Nanobody replacements against bacterial ribosomal protein uS15

Target, small ribosomal subunit protein uS15: MLTQKAKEKVIEQHKIHETDSGSSEVQVALLSEEILRLISHLKKHPKDFSSKRGLLRQVAKRRTLLAYLKHESPKRYVALAKKLGIKAA

Starting nanobody: EVQLVESGGGLVQAGGSLRLFCAASGFTVRDYAMAWLRQAPGKRREWVALILRSGKTLYADSVKDRFTISRDNAKNTVSLQMNSLKPEDTAIYFCARVKGNKIDLWGQGTQVTVSS

Backbone model:
Amino acid sequence: MLTQKAKEKVIEQHKIHETDSGSSEVQVALLSEEILRLISHLKKHPKDFSSKRGLLRQVAKRRTLLAYLKHESPKRYVALAKKLGIKAA
Amino acid sequence: EVQLVESGGGLVQAGGSLRLFCAASGFTVRDYAMAWLRQAPGKRREWVALILRSGKTLYADSVKDRFTISRDNAKNTVSLQMNSLKPEDTAIYFCARVKGNKIDLWGQGTQVTVSS
Repeated sequence: MLTQKAKEKVIEQHKIHETDSGSSEVQVALLSEEILRLISHLKKHPKDFSSKRGLLRQVAKRRTLLAYLKHESPKRYVALAKKLGIKAA
Repeated sequence: EVQLVESGGGLVQAGGSLRLFCAASGFTVRDYAMAWLRQAPGKRREWVALILRSGKTLYADSVKDRFTISRDNAKNTVSLQMNSLKPEDTAIYFCARVKGNKIDLWGQGTQVTVSS
């Protein structure tokens, strides 16, 4: 009984985490922070090709989410881009 | 051993205010993005507020202008000020640490109940 409720809470937390169904704004904000970290890392380690591939993947993912947000809500898109310092180009 | 411990939950009347606290152990909150999420009975867990390493904040539309996330680096805590509370804000509130673009550490949660 007690362990079953604890198991259900852990399973629910993992499902939410695994699906990561947070808003587009939160996902873009988190990706933007990770992109900045990888850029700084690659300035110091320009031949870390594994991290460079990771950076490109994160940039592509962020571009997809931004395009979705721009289509769904241009006002939210503009506000988020300004808040995070993201340029369209 | 790293952990997050939430506190400050309770019962409050609609229109009231409540402040939640999240104490971190085993790591420095300054080094991570930190978030508050909530889960109402029978619903999926949802993002409420995010504070980035830079200090920039984001909020869910449903709580924007009512809730404020903040970070106290000296006390190694994250807090959520909740104003103008509504019955719809009733949920278990979780503090979370973000690593990369995923949550890698959760607290146990603190119950917030808003009565009409």

The binder starts against a largely helical site. Its CDR2 meets target Glu25, Ala29, Leu30, Glu33 and Lys83, its CDR3 meets Leu30 and Leu31, and framework Trp47 rests on Gly22 and Val26. All structures and outcomes here come from computation, not experiment.

Numbering runs sequentially along each chain, without an antibody scheme. Replaced residues belong to the binder and the residues they touch to the target. Each design builds on the best design so far, and replacements are kept only where stated.

1. S54R and L58P alter CDR2, where Ser54 grazes target Glu33 and Leu58 lies against Glu25 and Ala29. With both, engagement will likely be greatly impaired. No reliable pose emerges. Proline may distort the backbone beside Thr57, which hydrogen-bonds to target Lys83.

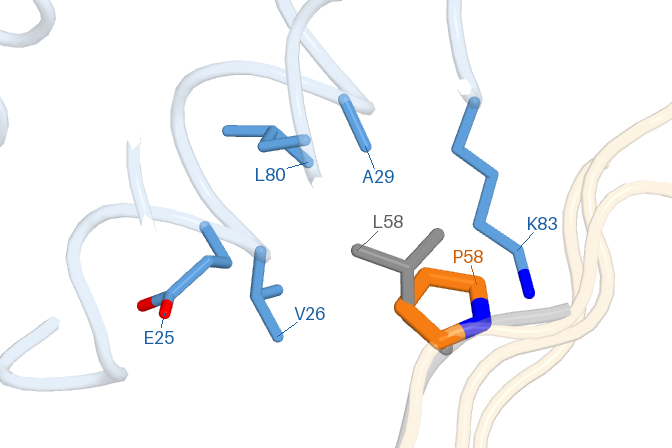
L58P laid onto the earlier pose, old side chain gray and new orange, with target Glu25, Ala29 and Lys83 in blue. Only one of the repeated predictions is pictured each time, with dashes for its possible hydrogen bonds; the description keeps to bonds found in a majority of the models.

2. L52I, R53G and N101D replace Leu52, which contacts target Ala29 and Glu33; Arg53, which lies against Glu33 and hydrogen-bonds to it through the backbone; and Asn101, which touches Leu31. Together they likely make a much looser binder. The pose is uncertain, though an acid beside greasy Leu31 is one plausible cost.

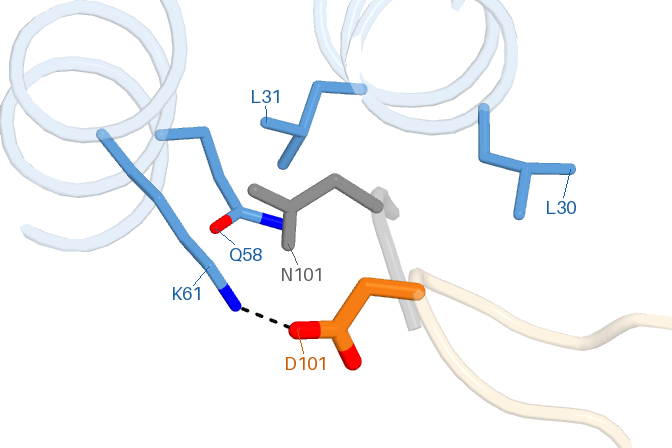
N101D with target Leu30 and Leu31.

3. A33I, R53I and I103R change Ala33, which brushes target Leu30 and Glu33; Arg53, against Glu33; and Ile103, which has no lasting contact. The set is predicted to be strongly detrimental to binding. No dependable pose results. As in design 2, losing a positive side chain near Glu33 may contribute.

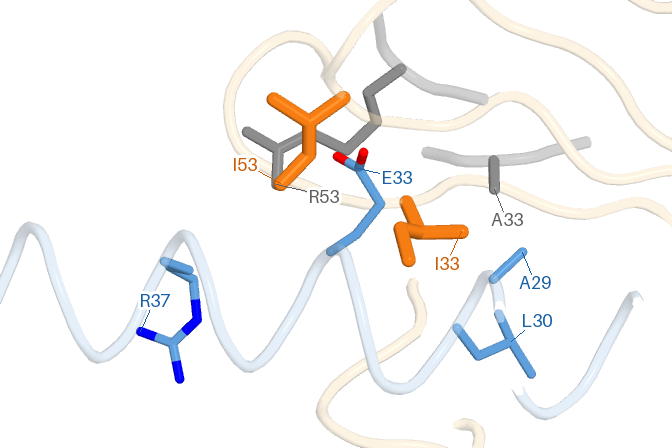
R53I and A33I with target Leu30, Glu33 and Arg37.

4. L52P, K102R and I103T replace Leu52, on target Ala29 and Glu33, and two CDR3 residues without stable contacts. This variant should bind less tightly than the best design so far. Its placement is unresolved. Proline at the one contacting position is the natural suspect.

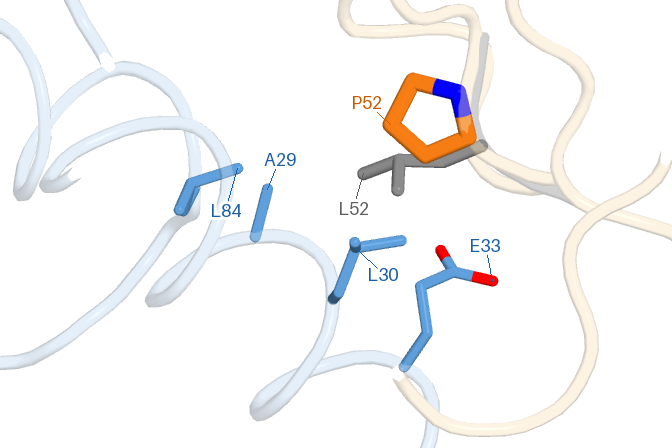
L52P with target Ala29 and Glu33.

5. L50F, L52N and D104E change Leu50, on target Leu30; Leu52, on Ala29 and Glu33; and Asp104, which has no regular partner. If the binder takes these on, engagement will likely fall sharply. The complex cannot be placed reliably. A bulky ring and a polar amide may both fit the leucines' hydrophobic patch poorly.

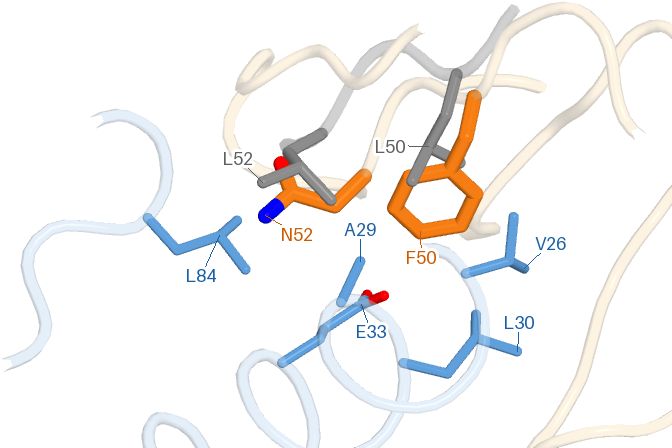
L50F and L52N with target Ala29, Leu30 and Glu33.

6. L50M, K56G and G100H replace Leu50, on target Leu30; Lys56, hydrogen-bonded to the Lys83 backbone; and Gly100, which skims Leu30 and Glu34. They likely make a looser binder. Met50 covers Val26 and Leu30, but Gly56 loses its contact and His100 only grazes Glu34. The pose shifts and binder Leu58 leaves Glu25. Losing the hold on Lys83 may outweigh the methionine's packing.

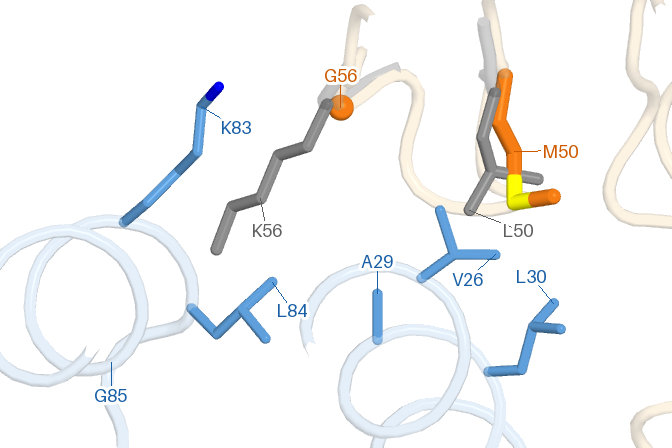
L50M and K56G with target Val26, Leu30 and Lys83.

7. A33W, T57I and I103Y alter Ala33, lightly touching target Leu30 and Glu33; Thr57, whose backbone bonds to Lys83; and Ile103, without a steady partner. The combination is predicted to be highly detrimental to binding. No trustworthy pose appears, though tryptophan may need more room than alanine leaves.

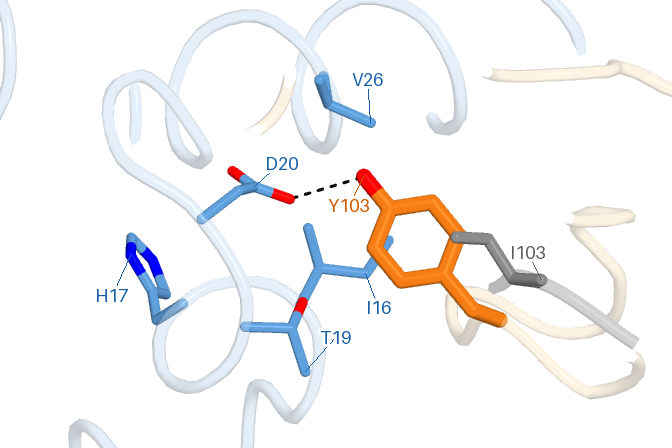
I103Y with target Ile16, His17 and Val26.

8. L50Y and L58T replace the leucines on target Leu30 and on Glu25 and Ala29, respectively. The variant should bind far less tightly. The pose is again uncertain. Both replacements bring hydroxyls toward largely nonpolar surface, which may be costly.

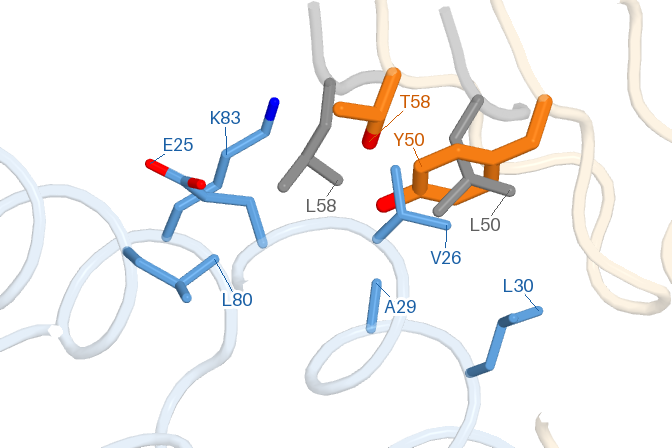
L50Y and L58T with target Glu25, Ala29 and Leu30.

9. G100R and N101V change CDR3, where Gly100 skims target Leu30 and Glu34 and Asn101 touches Leu31. With this pair, engagement will likely be enhanced. Arg100 lies against Glu34, although close to the similarly charged Arg37, and Val101 spans Leu30, Leu31 and Glu34. A cation by the acid and a nonpolar group on the leucines could each help. Both are kept in the new best design so far.

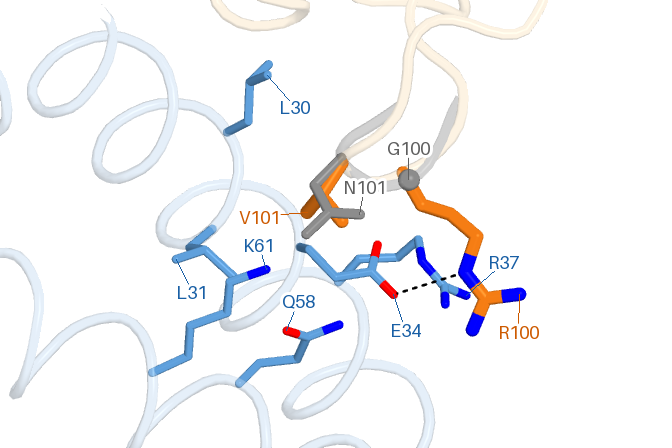
G100R and N101V with target Leu30, Leu31, Glu34 and Arg37.

10. T28L and V101A replace Thr28, which has no lasting contact, and Val101, on target Leu30, Leu31 and Glu34. The binder is likely neither tighter nor looser. Leu28 also finds no partner, while Ala101 keeps both leucines and gives up Glu34. A small nonpolar side chain seems sufficient at 101. Neither replacement is kept.

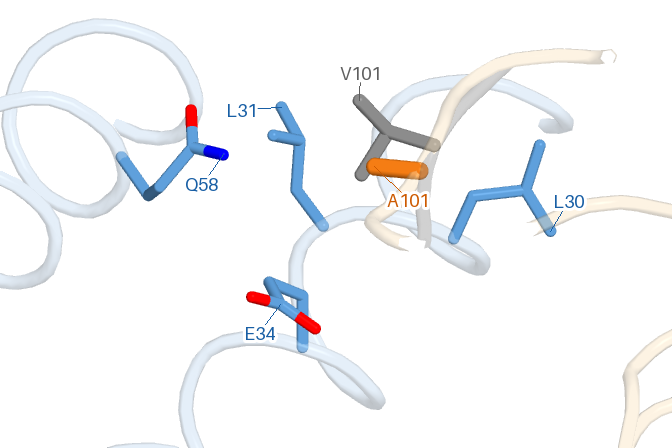
V101A with target Leu30, Leu31 and Glu34.

11. A33K, L52Y and L58Y change Ala33, grazing target Leu30; Leu52, on Ala29 and Glu33; and Leu58, on Glu25 and Ala29. They are predicted to be very detrimental to binding. Lys33 forms a salt bridge with Glu33, Tyr52 bonds to the Ala29 backbone, and Tyr58 reaches Lys83 and Leu84. However, the pose shifts and binder Arg53 and Ser54 lose their backbone hydrogen bonds to Glu33. The larger side chains probably unseat CDR2.

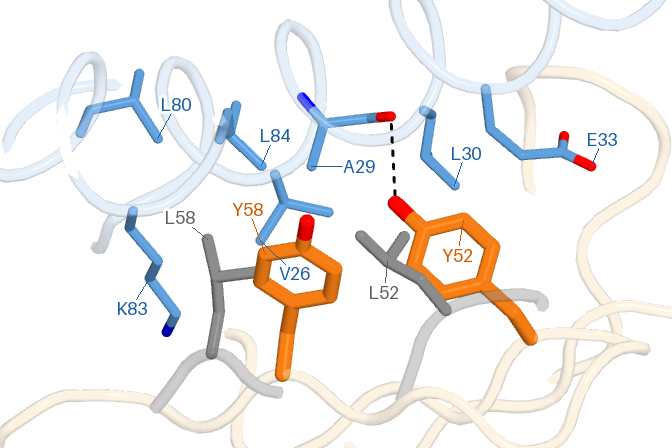
L52Y and L58Y with target Ala29, Glu33, Lys83 and Leu84.

12. A33P and L58R again replace Ala33, near target Leu30, and Leu58, on Glu25 and Ala29. This variant should bind much less tightly. Pro33 rests on Leu30 and Arg58 keeps only Ala29. Binder Leu52 leaves Ala29, and Lys56 and Thr57 lose their hydrogen bonds to Lys83, suggesting that this edge of CDR2 loosens.

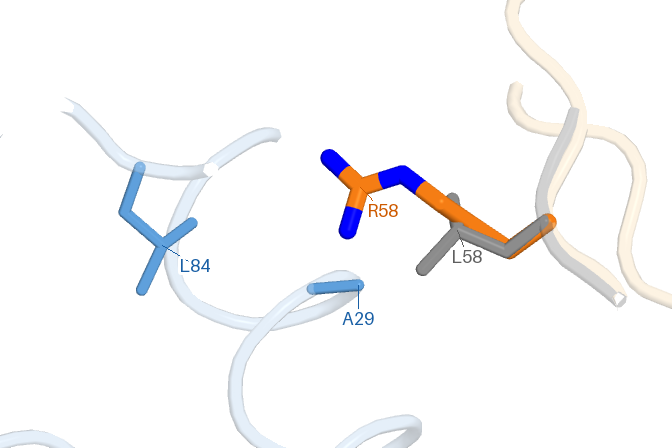
L58R with target Ala29 and Leu84, the old binder laid onto the new pose.

13. K56I, V98I and K99P replace Lys56, bonded to the target Lys83 backbone; Val98, on Leu30; and Lys99, without a stable contact. If the binder adopts them, engagement will likely improve. Ile56 nestles against Lys83 and Leu84, Ile98 stays on Leu30, and Pro99 finds no partner. Framework Asp61 now meets target Arg76. Hydrophobic packing at 56 may more than repay the lost hydrogen bond, although no replacement is tested alone. All three are carried forward.

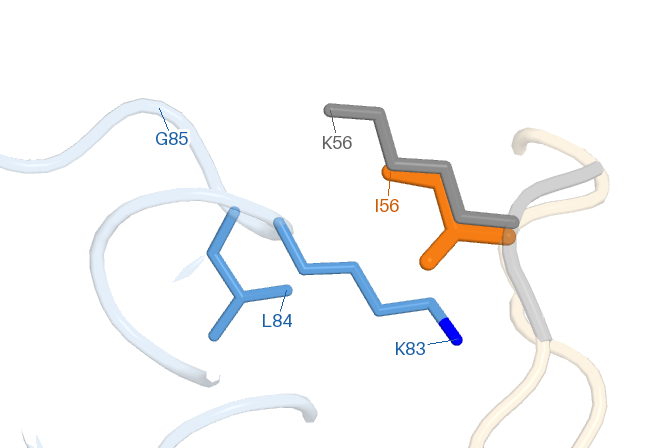
K56I with target Lys83 and Leu84.

14. L50N and L52F change Leu50, now on target Val26 and Leu30, and Leu52, on Ala29 and Glu33. They likely make the binder looser than the best design so far. Asn50 keeps only Val26, while Phe52 trades Glu33 for Val26 and Leu30. The pose shifts, adding contacts for binder Trp47 and Leu58 but breaking Asp61's salt bridge to target Arg76. The ring may fill space the smaller asparagine vacates, at the expense of the overall fit.

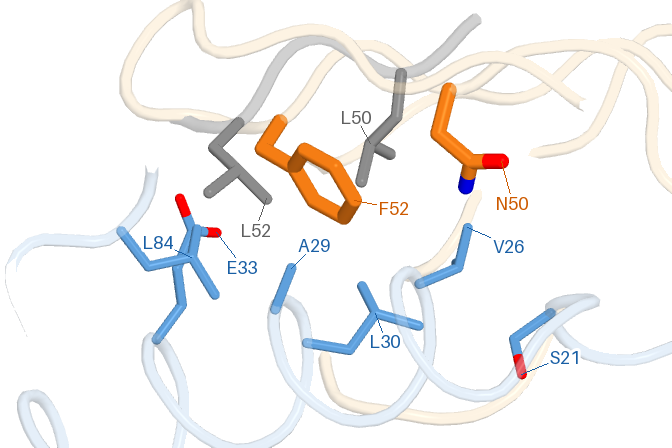
L50N and L52F with target Val26, Ala29, Leu30 and Glu33.

15. L52F and R100Y replace Leu52, on target Ala29 and Glu33, and Arg100, which now forms a salt bridge with Glu34 and lies against Arg37. The pair is predicted to be severely detrimental to binding. No reliable pose is found. Tyrosine cannot supply the salt bridge, and phenylalanine may crowd the helix.

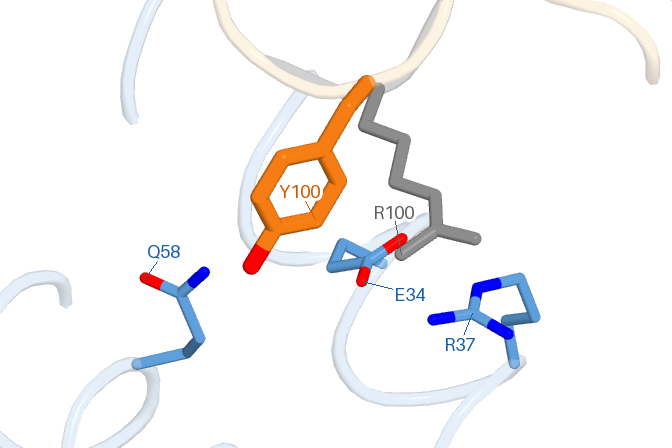
R100Y laid onto the earlier pose, with target Glu34 and Arg37.

16. S54R, I98T and R100E change Ser54, now hydrogen-bonded to target Glu33; Ile98, on Leu30; and Arg100, paired with Glu34. The variant should bind less tightly. Arg54 forms a salt bridge with Glu33 and reaches Leu36 and the Leu84 backbone, while Thr98 keeps Leu30. The pose shifts, with binder Trp47 gaining Ile16 and Asp61 leaving Arg76. Glu100 sits near Glu34, so repulsion plausibly outweighs the gains.

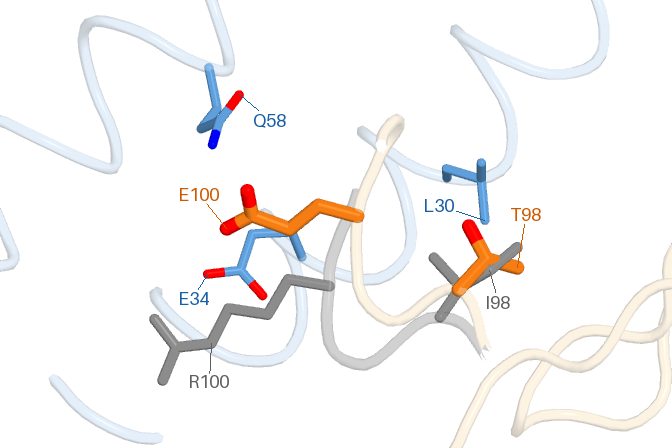
R100E and I98T with target Leu30 and Glu34, the old binder laid onto the new pose.

Design 13 is the best overall, carrying K56I, V98I, K99P, G100R and N101V. It is predicted to bind far better than the start, with moderate confidence in the modelled interface.

Final sequence: EVQLVESGGGLVQAGGSLRLFCAASGFTVRDYAMAWLRQAPGKRREWVALILRSGITLYADSVKDRFTISRDNAKNTVSLQMNSLKPEDTAIYFCARIPRVKIDLWGQGTQVTVSS

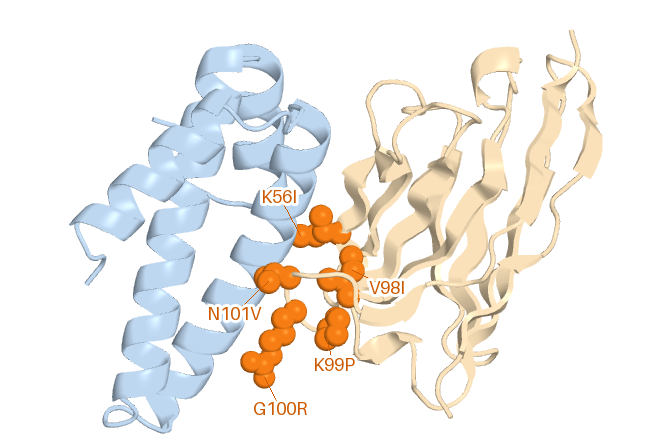
The final complex, target pale blue and binder pale orange, with side chains that differ from the start as orange spheres.

The predictions favor nonpolar cover for target Val26, Ala29, Leu30 and Leu31, supplied by binder Trp47, leucines at 50, 52 and 58, Ile98, and valine or alanine at 101. Isoleucine at 56 extends that cover to target Lys83 and Leu84. They also favor polar partners at the edges: binder Arg53 and Ser54 for Glu33, Arg100 for Glu34, the Thr57 backbone for Lys83, and Asp61 for Arg76.

They disfavor replacing the three CDR2 leucines, enlarging binder Ala33, putting acids at 100 or 101, and adding contacts at the cost of CDR2's hydrogen bonds. Because every design combines replacements, these preferences for individual positions remain inferences.